# Side-chain recognition at a bacterial PepSY domain

The target is a PepSY domain-containing protein from bacteria.

Target sequence: MDEVRTELAAKTLAKVFAVAEFGVTESAITIINTMPVTGAIIAKHSYSIELSVMHNNGTWKSHQLAVDVKSGNVTLIY

Starting minibinder sequence: SEEEEELVEAMILALENFKKNGPTNIKPVIEFLISELKKMGGVSKKAVKKLEKVLKDFKDDDKDAIEKAIKILKKLLKELA

Predicted structure:
């Protein structure tokens, strides 16, 4: 139950990051995959999110984000 | 609702991180937040009005806009709790 609510937070943080980082609107963002990171000390608060962004050259590019919902920290892996 | 609280908490966390790490493009972020809050309906109306004013009054001071947005969202979170 708490994992579902934390997943919503992770997706929201990822979208905010993408809007800010790539200068796009939400319509240019598609969440491809959301996976909780298990086995780490902070596993319940960490997510690996794959999203696709429409860039200004008209192509969709996939990105992998590491999201920590406790701190709100988002890191662009690719 | 609890989903609404979680959403608003995530928004606040995102803005706090932008404040710490330096924002790059805060206007589209605030526009995104307004769009998401409008989906919540009447409980968010005051917050949406205030955020729209932050955009209207924006003077290229990203940190000022972020701080105002955080205060607005914290008040909304208190009302949702």
């Amino acid at each position: 139950m708490d994992e579902v609510r934390t997943e919503l937070a992770a997706k929201t943080l990822a979208k905010v990051f993408a809007v800010a980082e790539f200068g796009v609107t939400e319509s240019a963002i598609t969440i491809i995959n959301t996976m909780p990171v298990t086995g780490a000390i902070i596993a319940k608060h960490s997510y690996s999110i794959e999203l696709s962004v429409m860039h200004n050259n008209g192509t969709w590019k996939s990105h992998q984000l590491a999201v920590d919902v406790k701190s709100g920290n988002v890191t662009l892996i690719y | 609702s609890e989903e609404e609280e979680e959403l608003v908490e995530a928004m606040i966390l995102a803005l706090e991180n932008f404040k710490k790490n330096g924002p790059t493009n805060i206007k589209p972020v605030i526009e995104f937040l307004i769009s998401e809050l409008k989906k919540m309906g009447g409980v968010s109306k005051k917050a949406v009005k205030k955020l729209e004013k932050v955009l209207k009054d924006f003077k290229d001071d990203d940190k000022d806009a972020i701080e105002k947005a955080i205060k607005i969202l914290k008040k909304l979170l208190k009302e949702l709790a």

Every structure and every effect on binding described here is a computer prediction, not a measurement.

## The flanks of the interface

The first variant changes the binder by L to D at position 13, N to D at 25, P to A at 28 and E to I at 36. Binder L13 lies against target S71 and G72, N25 and P28 graze target A20 and V19 respectively, and E36 sits near the like-charged target E26. The variant ranks far lower and has no reliable binding pose, so the parent sequence stays. Burying a carboxylate in place of leucine may be costly, but no edit is isolated.

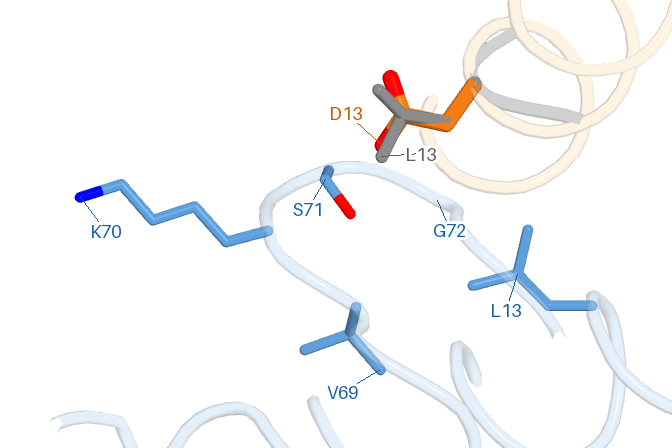
L to D at binder position 13, overlaid on the earlier pose near target L13 and V69 to G72, with the old side chain gray, the new one orange and target residues blue. The close-ups each come from a single predicted structure, whose polar contacts are dashed; a bond that most other predictions lack is treated as absent in the text.

The next edits are L to N at position 13, F to I at 18, N to V at 25 and F to L at 32. Binder F18 covers target V16 and A20, while F32 spans target K15, V16, V19 and E26. Together the edits are computed to be strongly unfavorable, and the binder cannot be placed with confidence. Removing both rings and a leucine plausibly strips away too much nonpolar surface.

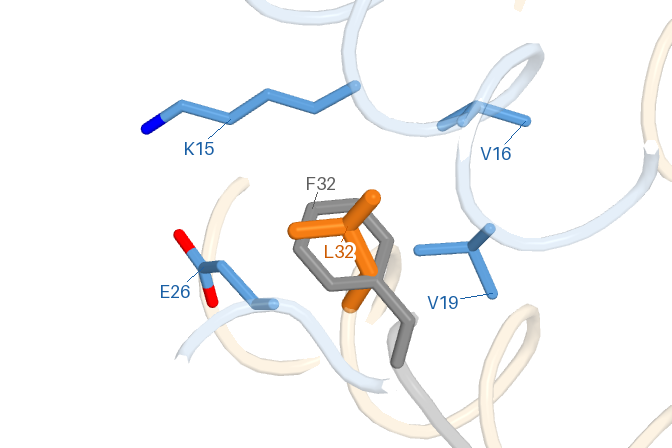
F to L at binder position 32, with target K15, V16, V19 and E26.

I to V at position 34 trims a second-helix residue that makes no lasting contact with the target. The rank is essentially unchanged, and the edit is not kept. Valine also stays clear of the target, which probably explains the tolerance, while binder A10 trades target T12 for target L13.

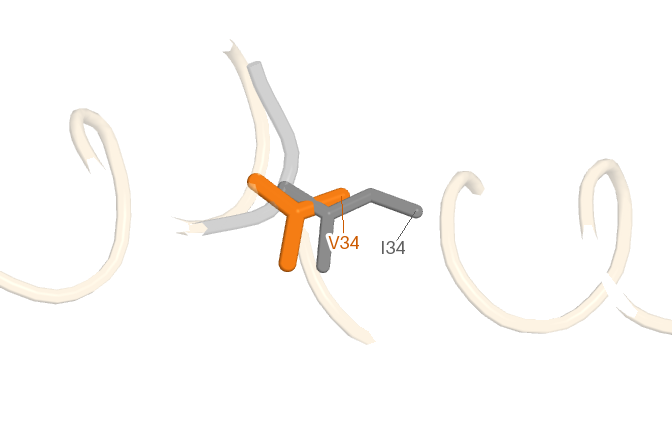
I to V at binder position 34, with no target residue near enough to draw.

## The central binding face

A to R at position 10 replaces a methyl group that nestles against target A9 and T12. The modelled interaction gets weaker, no dependable pose emerges, and alanine stays. A long, charged side chain probably cannot fit where the binder's first helix approaches the target so closely.

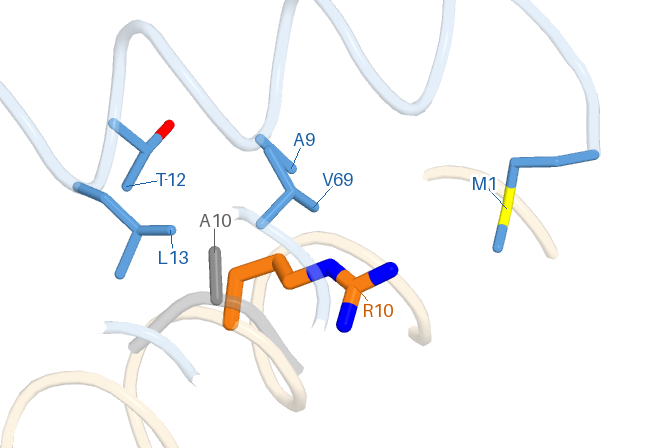
A to R at binder position 10, with target A9, T12, L13 and V69.

N to Q at position 17 lengthens an amide that hydrogen-bonds to the backbone of target S71 and G72. This is computed to be neutral, and the parent sequence keeps asparagine. Glutamine retains the bond to S71, loses that to G72, and rests against target G72 and N73. Either amide seems able to serve this stretch of backbone.

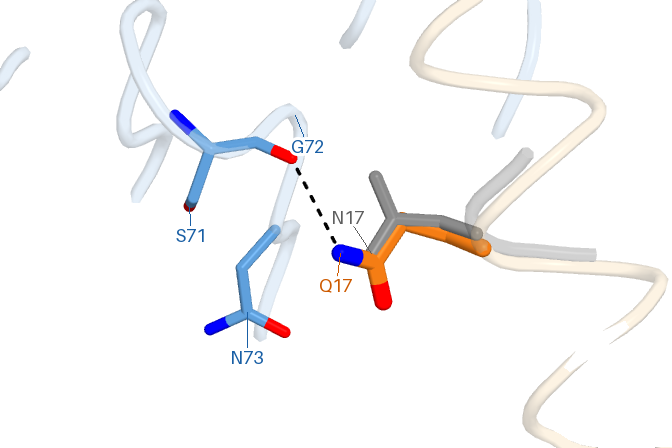
N to Q at binder position 17, with target S71, G72 and N73.

Another variant combines L to Y at position 7, A to Y at 10, V to Y at 29 and F to I at 32. Binder L7 and A10 both touch target T12, V29 meets target A20, and F32 lies across target V16 and V19. It ranks far lower, without a trustworthy pose, and is dropped. The tyrosines may overcrowd the face just as position 32 loses its ring.

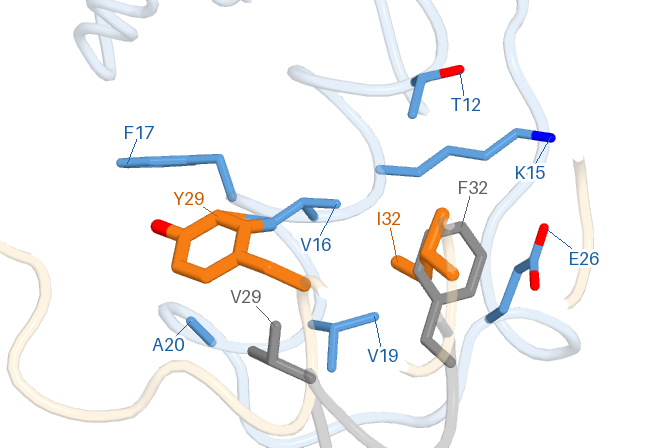
F to I at binder position 32 and V to Y at 29, with target residues including V16, V19 and A20.

T to A at position 24 and N to H at 25 come with V to A at 29 and E to Q at 36. The old loop residues 24 and 25 brush target A20, V29 rests on it, and E36 faces target E26. The modelled interaction gets much weaker, and the starting design remains the parent sequence. With the pose uncertain, contacts cannot explain the loss, although disturbing the loop is one possibility.

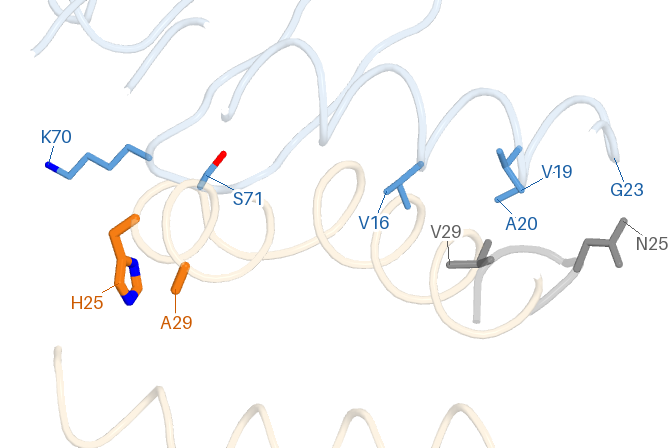
V to A at binder position 29 and N to H at 25, overlaid on the earlier pose near target V16, V19, A20 and G23.

## Along the binder's first helix

L to I at position 7 moves the branch point of a side chain that touches target T12. The variant ranks higher and becomes the parent sequence. Isoleucine lies against target L8 instead, and binder A10 gains contact with target L13. Since size and hydrophobicity hardly change, the gain probably comes from shape, with the helix seated more snugly on these leucines.

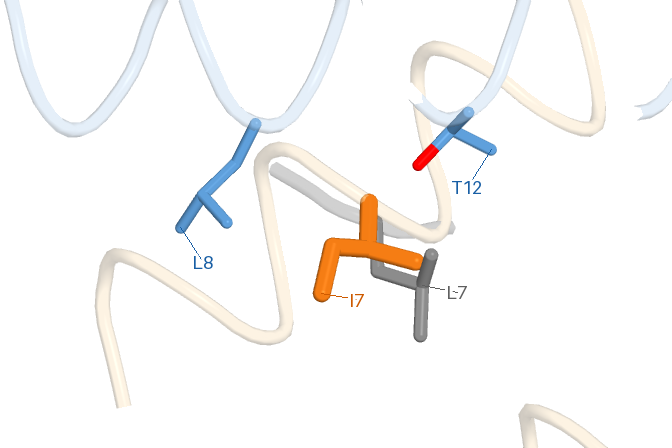
L to I at binder position 7, with target L8 and T12.

A to M at position 14 enlarges a residue that sits against target V16. The edit is computed to be strongly unfavorable and is discarded. Methionine reaches target L13 as well as V16, but binder L13 loses its contact with target S71. The longer side chain may act as a wedge, despite its suitably nonpolar chemistry.

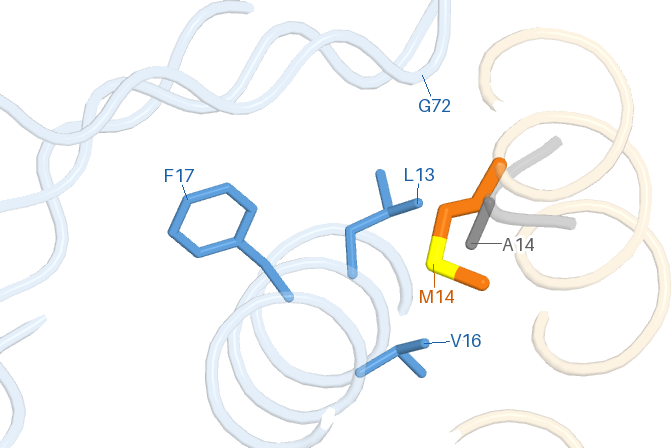
A to M at binder position 14, with target L13, V16, F17 and G72.

The next variant carries E to L at position 3, M to E at 11, L to E at 33 and E to A at 36. Binder E3 leans on target L8, M11 and L33 skim target T12 and V16 respectively, and E36 neighbors target E26. It ranks far lower and is set aside. Binder L3 adds contact with target R5, E2 loses it, and A36 is out of reach. The new glutamates still skim the target, and charge at these formerly nonpolar sites may hurt both the interface and the fold.

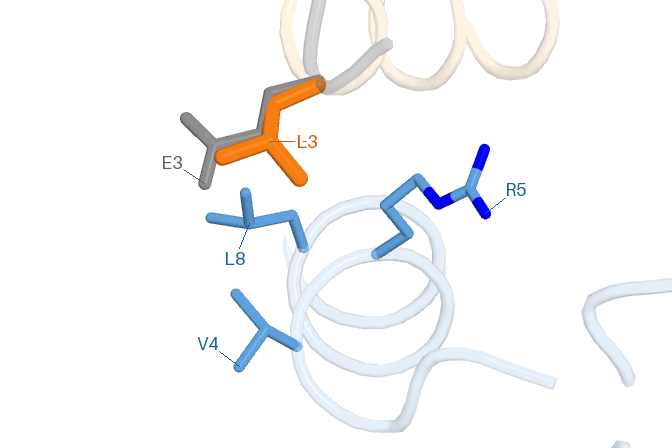
E to L at binder position 3, with target V4, R5 and L8.

E to Q at position 2 removes the charge from a residue resting against target R5. The modelled interaction is about as strong as before, so glutamate stays. Glutamine only grazes the arginine, suggesting that this contact at the helix tip contributes little.

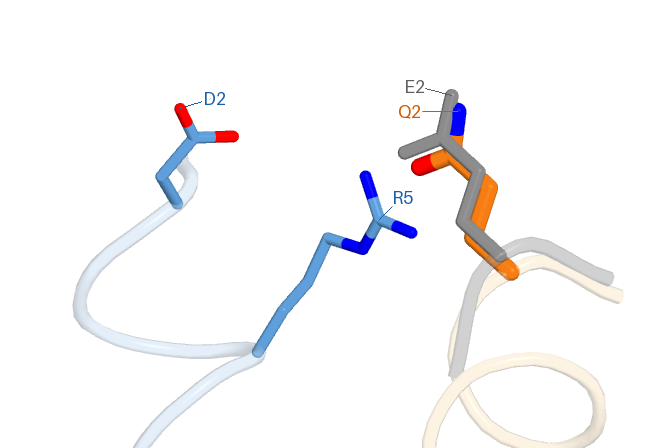
E to Q at binder position 2, with target D2 and R5.

## Around target V16, V19 and E26

E to V at position 6 is combined with P to R at 28, V to A at 29 and F to Y at 32. Binder E6 touches target A9 and forms a salt bridge with R5, while P28 skims target V19 and V24. Binder V29 meets target A20, and F32 covers target K15, V16, V19 and E26. The set is computed to be favorable, and all four edits enter the parent sequence.

Binder V6 gives up the salt bridge but contacts target R5, L8 and A9. Binder R28 stretches along target V19, G23, V24 and T25, hydrogen-bonding to the G23 backbone. Y32 keeps the old ring's partners, and A29 touches the target only lightly. Binder F18 now reaches target F17, and binder N25 makes a backbone-to-backbone hydrogen bond with target A20. The broader contact plausibly explains the gain, but no edit can be credited alone.

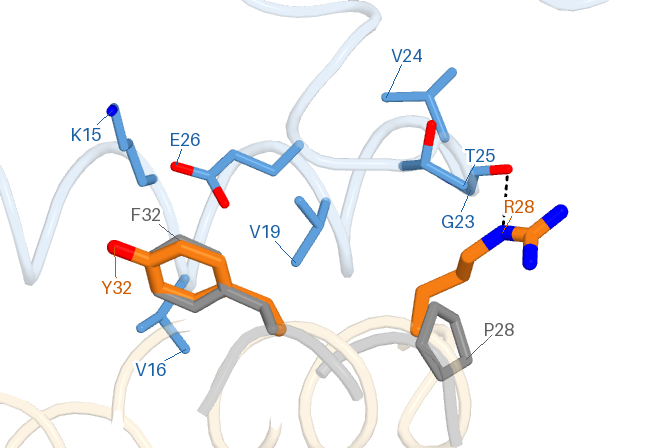
F to Y at binder position 32 and P to R at 28, with target K15, V16, V19 and G23 to E26.

A to M at position 14 is tried in this new background, where alanine still touches target V16. The variant ranks lower, and alanine is retained. Methionine contacts target L13, V16, F17 and V74, while binder F18 loses target F17. Again, bulk here appears to gain contacts at a neighbor's expense.

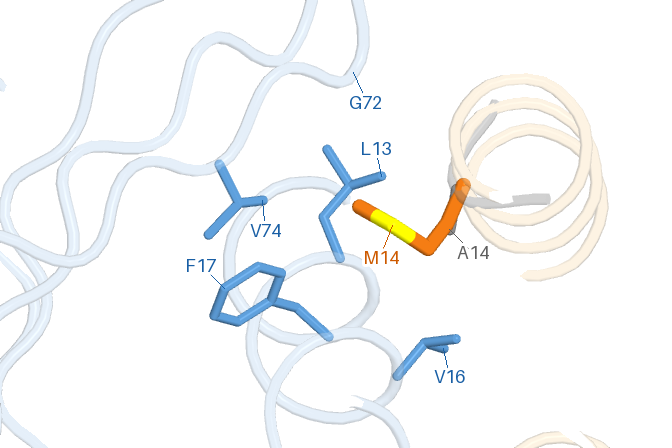
A to M at binder position 14, with target L13, V16, F17, G72 and V74.

V to Y at position 6, L to H at 13, A to Y at 14 and R to Y at 28 all introduce rings. The old residues touch, respectively, target R5, L8 and A9; G72; V16; and V19 and G23 to T25. The modelled interaction gets far weaker, and none is kept. Binder Y6 holds only target R5, H13 shifts to target K70, Y14 adds target L13, and Y28 lacks arginine's hydrogen bond. Binder A10, N17 and F18 also lose contacts, as though the rings pry the surfaces apart.

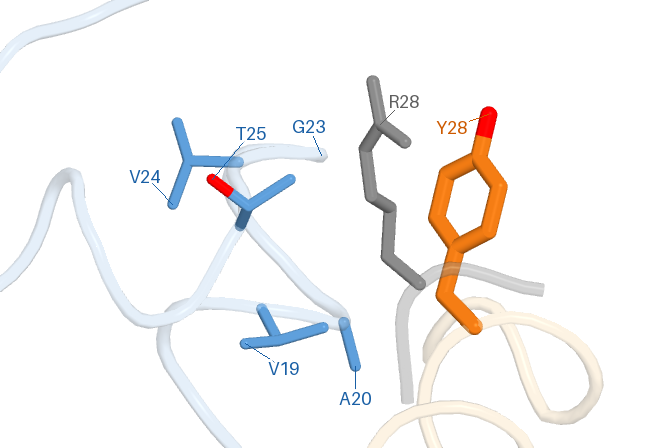
R to Y at binder position 28, with target V19, A20 and G23 to T25.

L to A at position 15 shortens a residue with no persistent target contact. This is computed to be unfavorable, so leucine stays. Alanine does not reach the target either, but binder R28 loses target V19. The effect is presumably indirect, perhaps through looser packing of the binder's own helices.

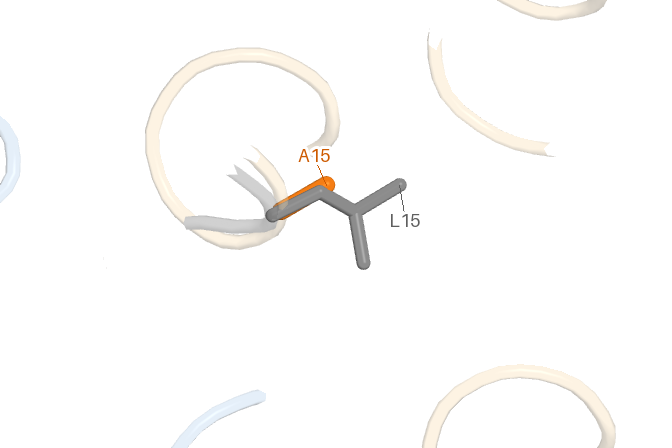
L to A at binder position 15, with no target residue near enough to draw.

E to Q at position 36 neutralizes the charge beside target E26. The variant ranks about level with the parent sequence and is not adopted. Glutamine replaces the like-charge pairing with a hydrogen bond to E26, but both may matter little at an edge where water screens charges and competes for bonds.

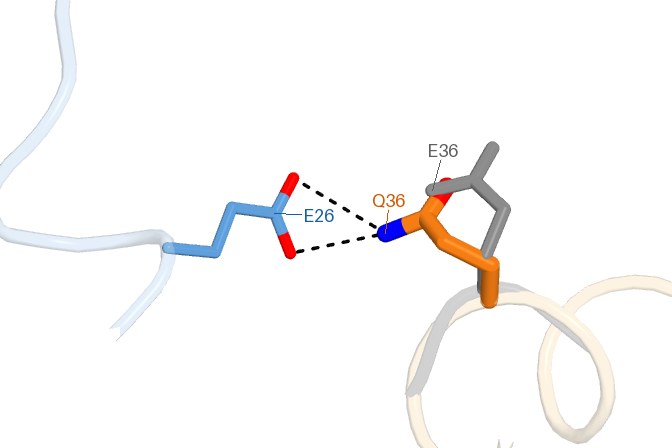
E to Q at binder position 36, with target E26.

## The first helix and target K70 to G72

One variant joins E to Y at position 2, A to L at 10, L to V at 13 and F to L at 18. Binder E2 forms a salt bridge with target R5, and A10 meets target A9, T12 and L13. Binder L13 touches target G72, and F18 covers target V16, F17 and A20. It ranks far lower and is rejected. Y2 loses the salt bridge, L10 keeps only A9, V13 makes glancing contact and L18 misses F17. Binder E3 and V6 also leave target L8, suggesting that the helix has been displaced.

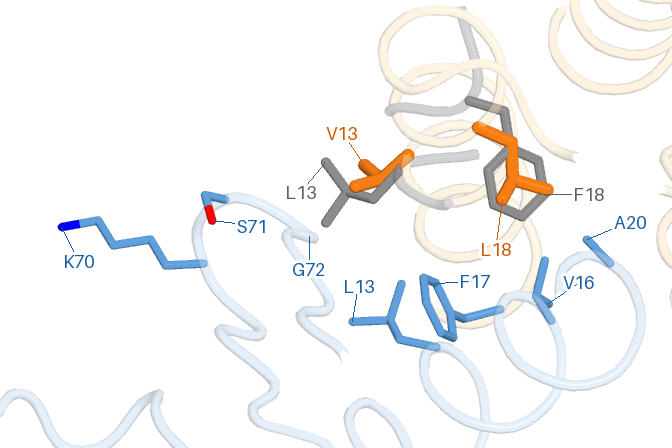
F to L at binder position 18 and L to V at 13, with target V16, F17, A20 and K70 to G72.

E to P at position 3 accompanies L to F at 13, T to E at 24 and K to E at 39. These residues originally touch target L8, G72, A20 and, faintly, E26, respectively. The combination is computed to be strongly unfavorable, leaving the parent sequence in place. Binder P3 and F13 only brush the target, and neither new glutamate holds a contact. Binder N17 loses its bond to target G72, and F18 leaves target V16. Phenylalanine may be too bulky here, though the other edits could contribute.

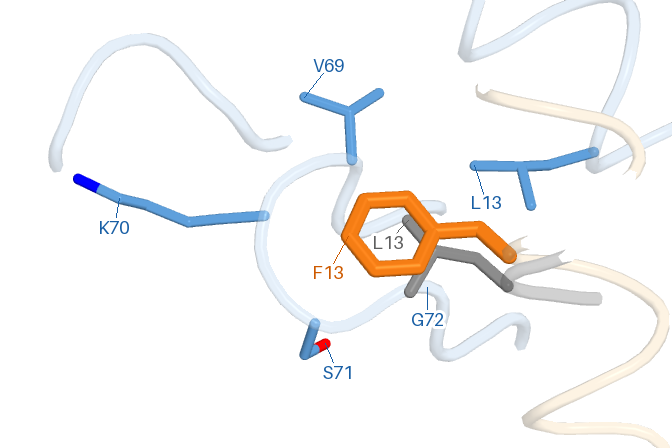
L to F at binder position 13, with target L13 and V69 to G72.

## The interface as a whole

The best design carries E to V at position 6, L to I at 7, P to R at 28, V to A at 29 and F to Y at 32. It ranks far higher than the starting design, and its interface is predicted with confidence.

Final sequence: SEEEEVIVEAMILALENFKKNGPTNIKRAIEYLISELKKMGGVSKKAVKKLEKVLKDFKDDDKDAIEKAIKILKKLLKELA

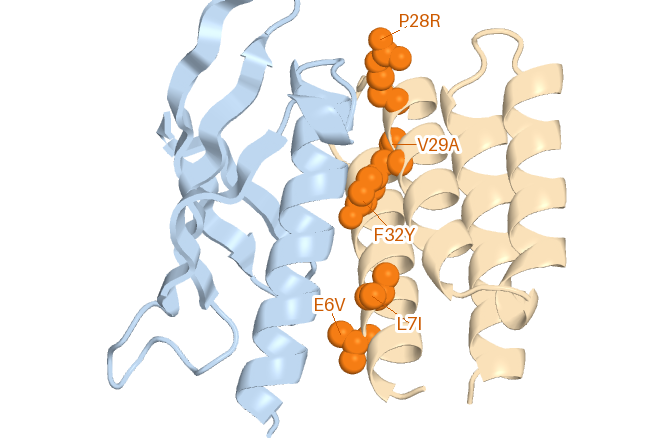
The final complex, with the target pale blue, the binder pale orange and side chains that differ from the start as orange spheres.

The predictions favor a close, largely nonpolar fit along the target helix from L8 to A20. On the binder, isoleucine at 7 suits target L8, and alanines at 10 and 14 appear to allow close approach. Aromatic rings at 18 and 32 cover the patch around target V16, V19 and A20. Valine at 6, arginine at 28, alanine at 29 and tyrosine at 32 are favored as a set, with the arginine bonding to the target G23 backbone.

Beside target S71 and G72, the predictions favor leucine at binder position 13, although its replacements are only tested in combination, and accept either amide at 17. Leucine at 15 is worth keeping despite lying outside the interface, whereas neutralizing the glutamate at 2 or 36 makes little predicted difference. The changes to avoid are bulk at 10 or 14 and, less certainly, loss of the aromatic rings or new charge at nonpolar positions.